# Fitting a minibinder to a PIN domain protein

A phenylalanine sits at the end of a helix on our target, a PIN domain-containing protein from the TACK group of archaea. Near its ring lie nonpolar side chains and loops carrying both kinds of charge. An 88-residue minibinder was modeled against this site, and a script tried changes on the best design so far, the incumbent. Every complex here was modeled and every binding outcome is a prediction, with nothing measured.

Target sequence: MEEEKPRKVIVDTYVLLAMAFGELGEKASQLLQDVRRGRIVGLLPVTVAYEYIVHWRRGRIPVLTSLEEVVTFLTRYFRVENLDLIDWVKAAEIKHKGDSLLRDAEDPGLKRRRLSIVDSTVIVLAQKHRAPIATGDRDLAYVASKLGITIAW

Starting binder: MLKLYVAKKNLVAVMLIDLGYEAYKANGATPEALKAFLDYAEDVAKRAVVNMEAMMNEAFFNSPDFDDEDEHDFFRRRRRRYRRRRRQ

In the starting model, the binder's second helix lay across target M19, L32, R36, F73 and Y77. Its third helix reached that phenylalanine, F21, and the target loop around V63. An acidic binder loop faced target R58 and R60, and the arginine-rich fifth helix ran past target Y14, L17 and E23.

## Trial 1: D68→E

Binder D68, in the acidic loop, formed salt bridges with target R58 and R60. The change kept the charge and added a methylene. D68→E was flagged as probably indistinguishable from the incumbent in affinity.

E68 found no lasting partner, and binder H72 lost touch with target H55. The original salt bridges seemed dispensable, perhaps because exposed charges interact nearly as well with water. D68 stayed.

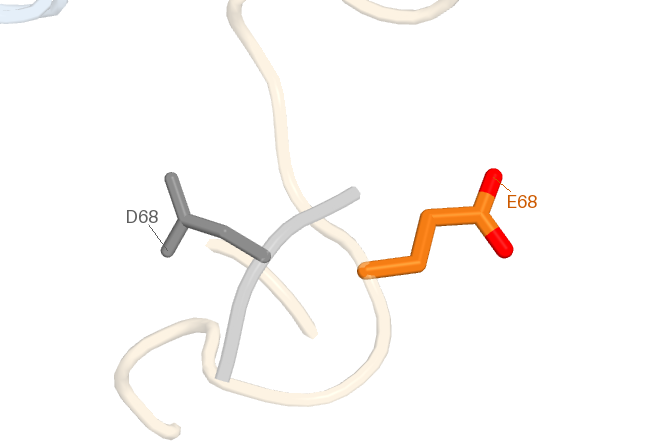
D68→E with the old binder laid onto the new pose and no target residue close enough to draw; in the close-ups, old side chains are gray, new ones orange and target residues blue. Dashes in these pictures mark polar contacts in a single prediction; the description keeps to bonds found in a majority of the models.

## Trial 2: K9→F + L11→V

Binder K9, in the first helix, only grazed target G22. Binder L11, in the second, rested against target M19 and L32 and shared a backbone hydrogen bond with M19. Modeling suggested that the binder lost affinity with these changes.

F9 made a backbone hydrogen bond to G22. V11 kept its hold on M19 but no longer reached L32. Shortening the leucine is a plausible cause, though neither change was tried alone. Both were dropped.

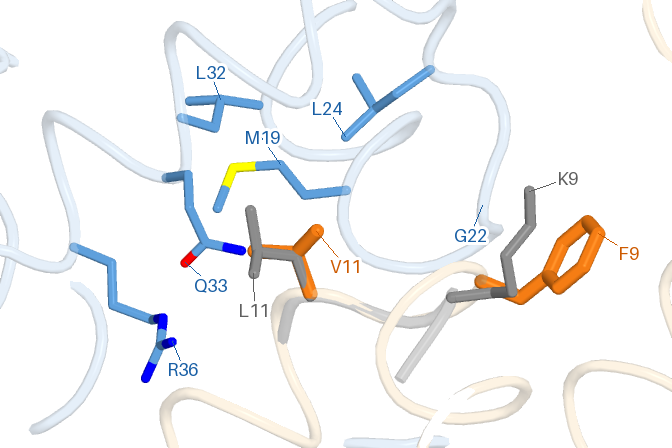
K9→F + L11→V, with target M19, G22, L24, L32, Q33 and R36.

## Trial 3: F74→I

Binder F74, in the fifth helix, lay against target Y14, L17, A18 and F21. No effect on affinity was expected from replacing it with isoleucine.

I74 kept those neighbors except F21, which binder R78 now touched. A smaller nonpolar side chain apparently served as well as the ring, but with no predicted gain, F74 remained.

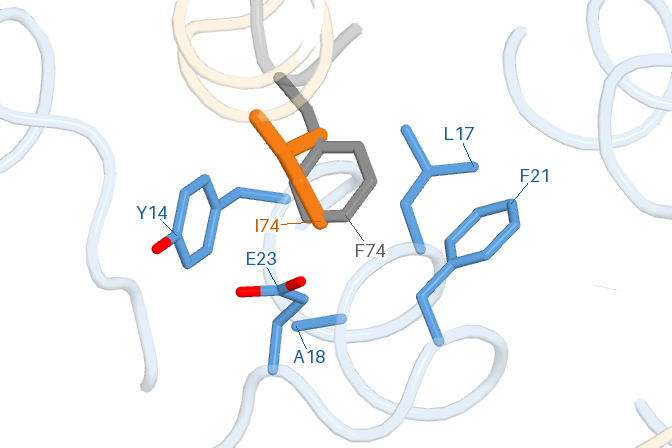
F74→I, with target Y14, L17, A18, F21 and E23.

## Trial 4: E71→Q + F74→L

This trial changed the same phenylalanine and neutralized binder E71, a loop residue that just brushed target H55 and R60. Predicted affinity stood level with that of the incumbent.

Neither Q71 nor L74 held a consistent contact with the target. The contacts don't explain why losing so much packing cost so little, though the result suggests that position 74 mattered less than it looked. Neither change was kept.

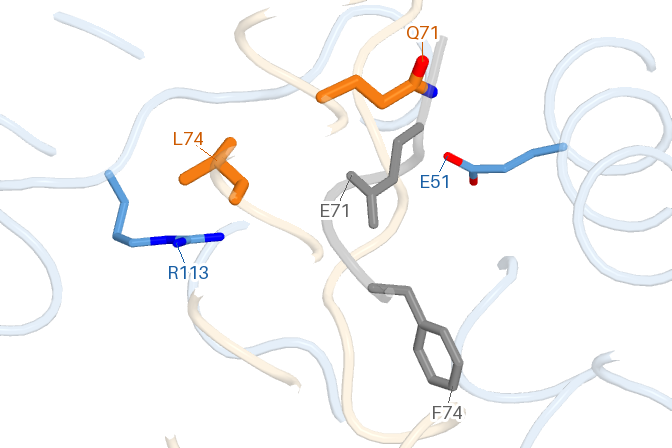
E71→Q + F74→L with the old binder laid onto the new pose, beside target E51 and R113.

## Trial 5: D70→E

Binder D70, also in the acidic loop, formed a salt bridge with target R60. The longer glutamate was flagged as probably binding no differently from the incumbent.

E70 paired with target R58 instead, while binder D68 lost its own bridge to that arginine. The loop seemed to trade one charge pair for another at little cost. D70 stayed.

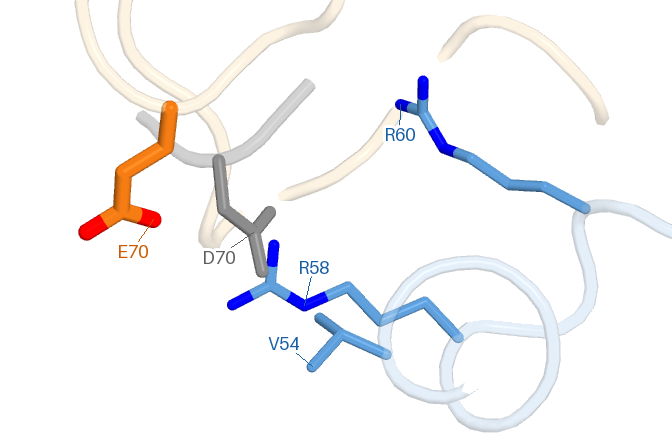
D70→E, with target V54, R58 and R60.

## Trial 6: N10→Q

Binder N10, in the loop just before the second helix, touched target A20 and hydrogen-bonded to its backbone. Modeling suggested that the binder retained its affinity upon N10→Q.

Q10 gave up that bond and settled against target G22. Farther away, binder R77 gained a hydrogen bond to target Y14. Either the A20 bond was worth little or the new contacts offset it. N10 was retained.

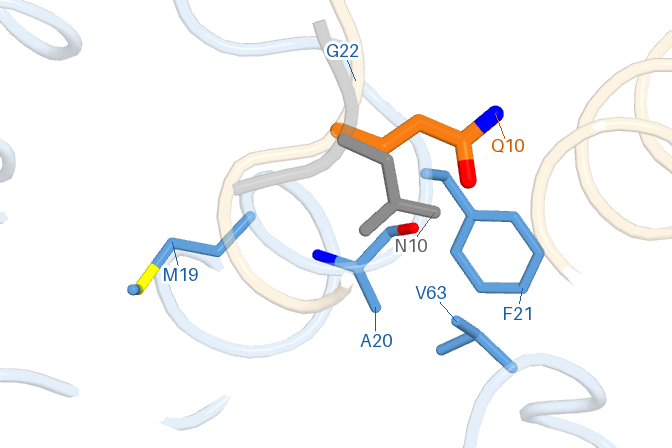
N10→Q, with target M19, A20, F21, G22 and V63.

## Trial 7: N51→F + R78→K

Binder N51, in the third helix, touched target F21 and P62 and hydrogen-bonded to the backbone of A20. Binder R78, in the fifth, leaned on target E23 and formed a salt bridge with it. The pair of changes had no expected effect on affinity.

F51 touched only F21, while binder F60 picked up target P62. K78 preserved the salt bridge, as a long, positive side chain could be expected to. The changes may each have been neutral or may have canceled out, and neither was adopted.

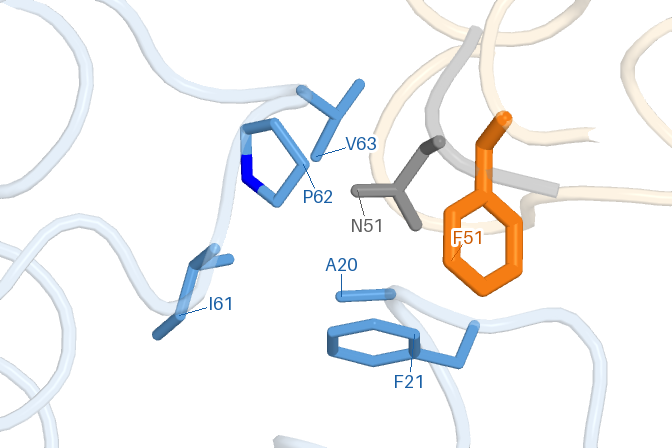
N51→F, with target A20, F21, I61, P62 and V63.

## Trial 8: R77→K

Binder R77, in the fifth helix, sat close to target R138, positive charge against positive charge. After R77→K, computed affinity was level with the incumbent's.

K77 made no persistent contact, but binder D73 now lay near target D137 and D139. One repulsion may simply have replaced another. R77 stayed.

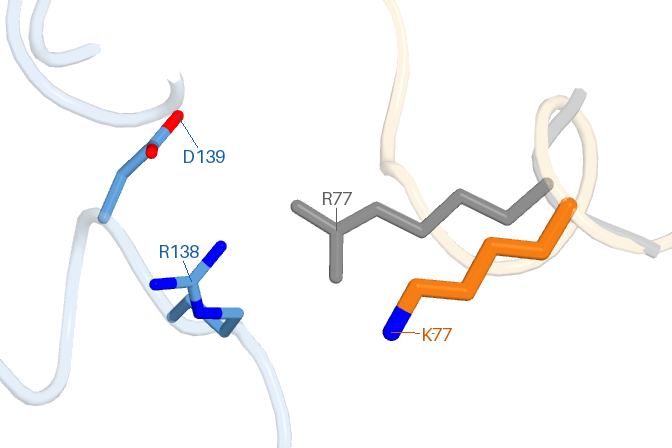
R77→K, with target R138 and D139.

## Trial 9: D65→E

Binder D65, in the acidic loop, had a backbone hydrogen bond with target R60. D65→E was flagged as probably neither tighter nor looser than the incumbent.

E65 made the same bond, which makes sense for an interaction that does not depend on side chain length. The starting design remained the incumbent.

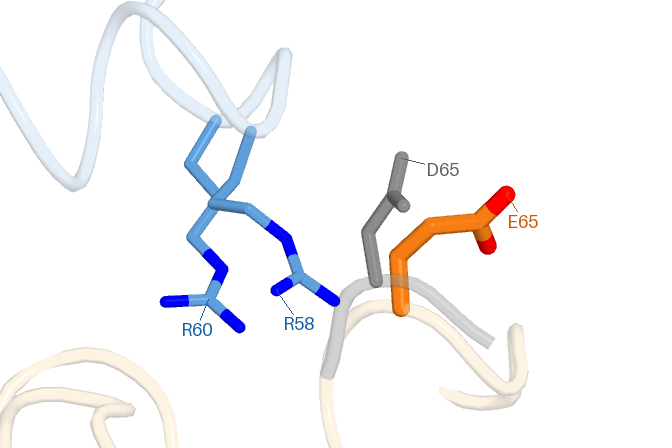
D65→E, with target R58 and R60.

## Trial 10: N51→T + M55→F

Binder N51, with its bond to the backbone of target A20, was changed together with M55, which lay against target F21 one helical turn along. Modeling suggested that the binder gained affinity.

T51 touched target F21, P62 and V63, and its hydrogen bond went to the backbone of V63. F55 spanned target F21 and E23, and binder F60 reached P62. Threonine offers a hydroxyl and a methyl in little space, which may suit a spot where backbone meets nonpolar side chains, while F55 gave F21 an aromatic neighbor. The credit could not be divided between them. Both were carried forward in the new incumbent.

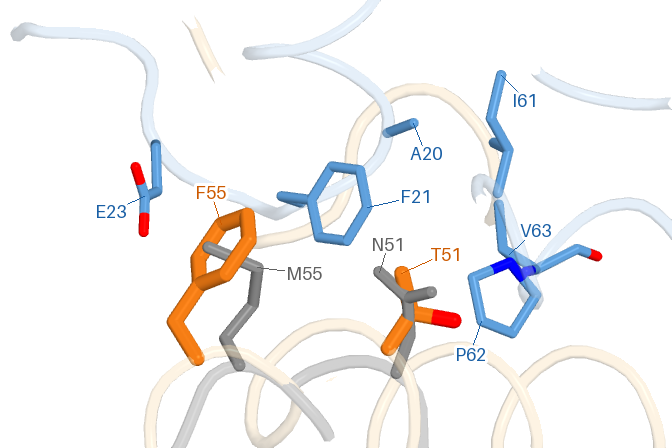
N51→T + M55→F, with target A20, F21, E23, I61, P62 and V63.

## Trial 11: E22→D + D70→I

Binder E22, in the second helix, made only glancing contact with target R76. Binder D70 was paired with target R58 in the current incumbent. The predicted effect of these changes on affinity was detrimental.

D22 had no stable partner, and I70 lay against R58 with no charge to offer it. Since glutamate had been tolerated at position 70, losing the acid is a reasonable suspect. Aspartate is also less comfortable in a helix than glutamate, so position 22 may have contributed. Both changes were discarded.

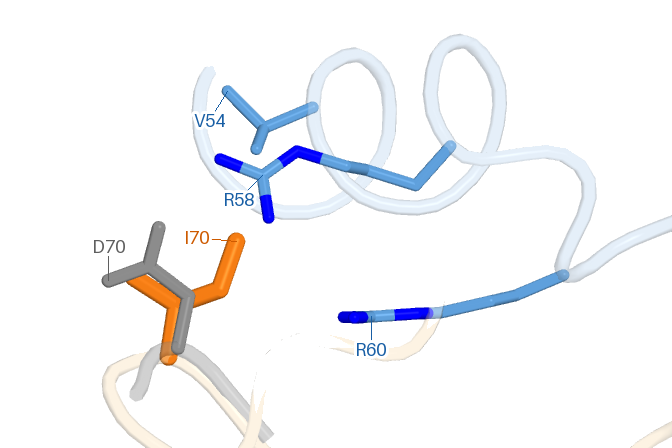
D70→I, with target V54, R58 and R60.

## Trial 12: R76→Q

Binder R76, in the fifth helix, sat near the like charge of target R113. With glutamine in its place, predicted affinity stood above that of the incumbent.

Q76 hardly met R113. Elsewhere, binder M52 reached target G22, and the backbone of binder D65 gained a hydrogen bond to target R58. The likeliest explanation is relief from repulsion, as glutamine is polar and helix-friendly but uncharged. This design became the incumbent.

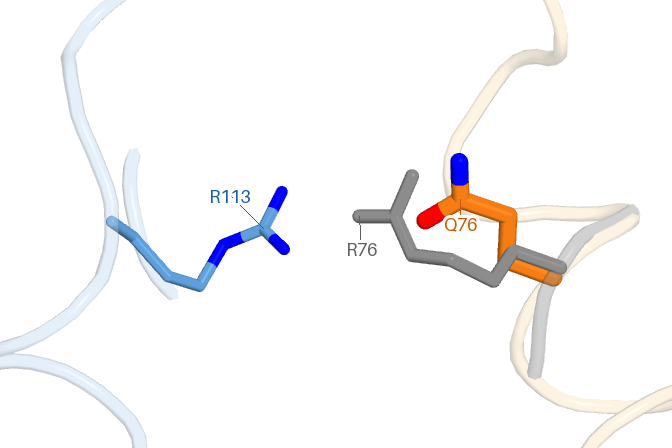
R76→Q, with target R113.

## Trial 13: V12→A

Binder V12, in the second helix, nestled among target M19, A20, V63, L64 and F73. V12→A was flagged as probably looser than the incumbent.

A12 still touched A20 and F73 and made a backbone hydrogen bond with M19, but no longer reached V63 or L64. Binder M52 also lost target F21 and G22. Removing valine's methyl groups probably left a nonpolar hollow underfilled. V12 stayed.

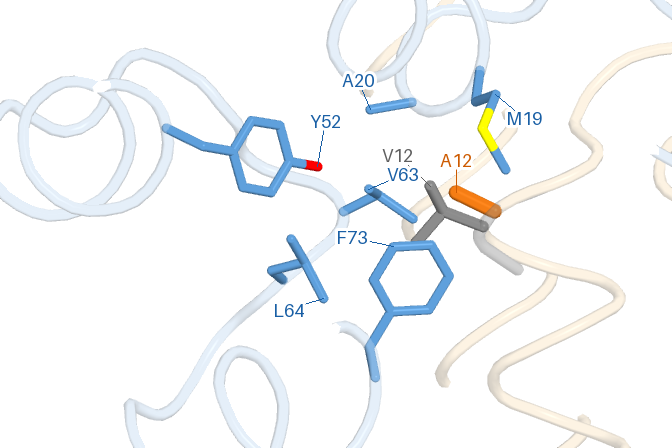
V12→A, with target M19, A20, Y52, V63, L64 and F73.

## Trial 14: N10→S + R78→L

Binder N10 touched target A20 and bonded to its backbone, while binder R78 held the salt bridge to target E23. Modeling suggested that the binder lost a great deal of affinity upon changing both.

S10 kept the hydrogen bond, though not the packing. L78 touched target F21 and left E23 without its usual partner. Binder T51 and F60 also lost packing against target V63 and P62, respectively. The missing charge looked the likelier cause, but this trial could not separate the changes. Neither was kept.

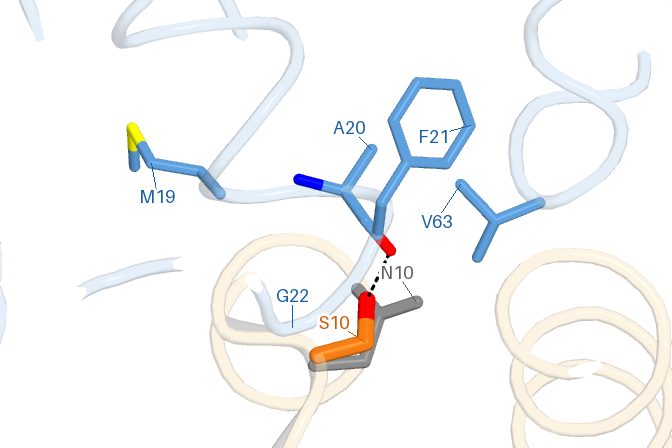
N10→S, with target M19, A20, F21, G22 and V63.

## Trial 15: R78→L

Here binder R78, the partner of target E23, became leucine while N10 was left alone. The expected effect on affinity was strongly detrimental.

L78 lay against target F21 and E23. Binder R81 took up a salt bridge with E23, evidently without making up the difference, and binder T51 and M52 lost packing contacts. R78→L was thus enough for a large predicted loss. Together with the tolerated lysine in trial 7, this pointed to a need for positive charge at this particular position. R78 stayed.

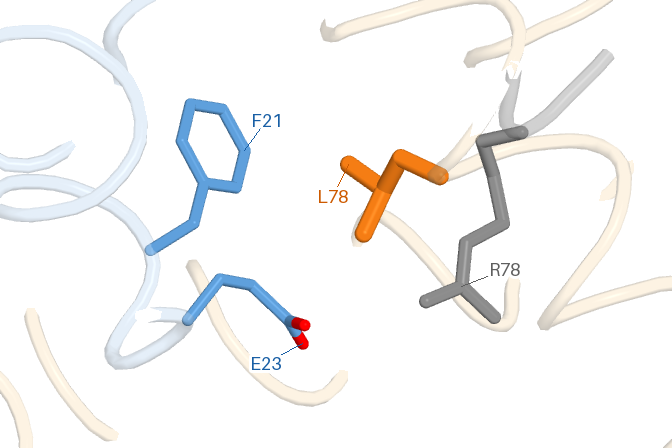
R78→L, with target F21 and E23.

## The final design

The best design was the one from trial 12, carrying N51→T + M55→F + R76→Q. It was predicted to bind far better than the start, and its interface was modeled with confidence.

Final binder: MLKLYVAKKNLVAVMLIDLGYEAYKANGATPEALKAFLDYAEDVAKRAVVTMEAFMNEAFFNSPDFDDEDEHDFFQRRRRRYRRRRRQ

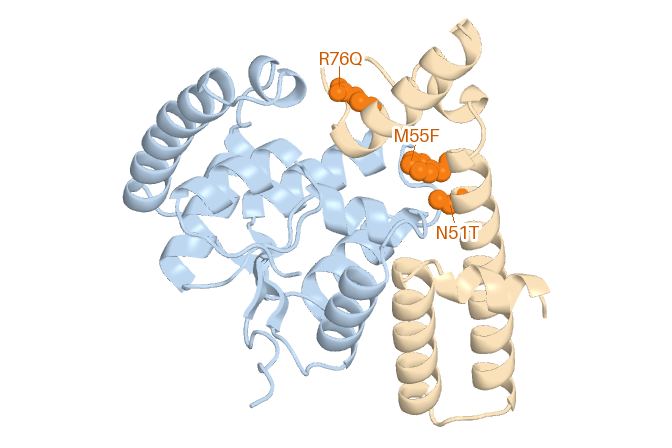
The whole final complex, with the target in pale blue, the binder in pale orange and side chains that differ from the start as orange spheres.

## What this target wants

The predictions favor a well-filled nonpolar contact along the binder's second helix. Binder V12 needed more bulk than alanine to reach target V63 and L64, and L11 probably benefited from reaching target L32. Around target F21, they favor a small hydroxyl-bearing residue at binder position 51 together with an aromatic one at 55. Binder M15, D18, Y40 and R47 also made interface contacts in both the starting and final models, but were never varied.

For charge, the predictions favor a long, positive side chain at binder position 78 facing target E23, and a neutral polar one at 76 near target R113. More tentatively, they favor an acid at 70 beside target R58 and R60. Conservative swaps at binder positions 10, 65, 68, 74 and 77 made little predicted difference. The things to avoid are shrinking the nonpolar anchors, setting arginine against target R113 and, above all, trading the positive charge at binder position 78 for a nonpolar side chain.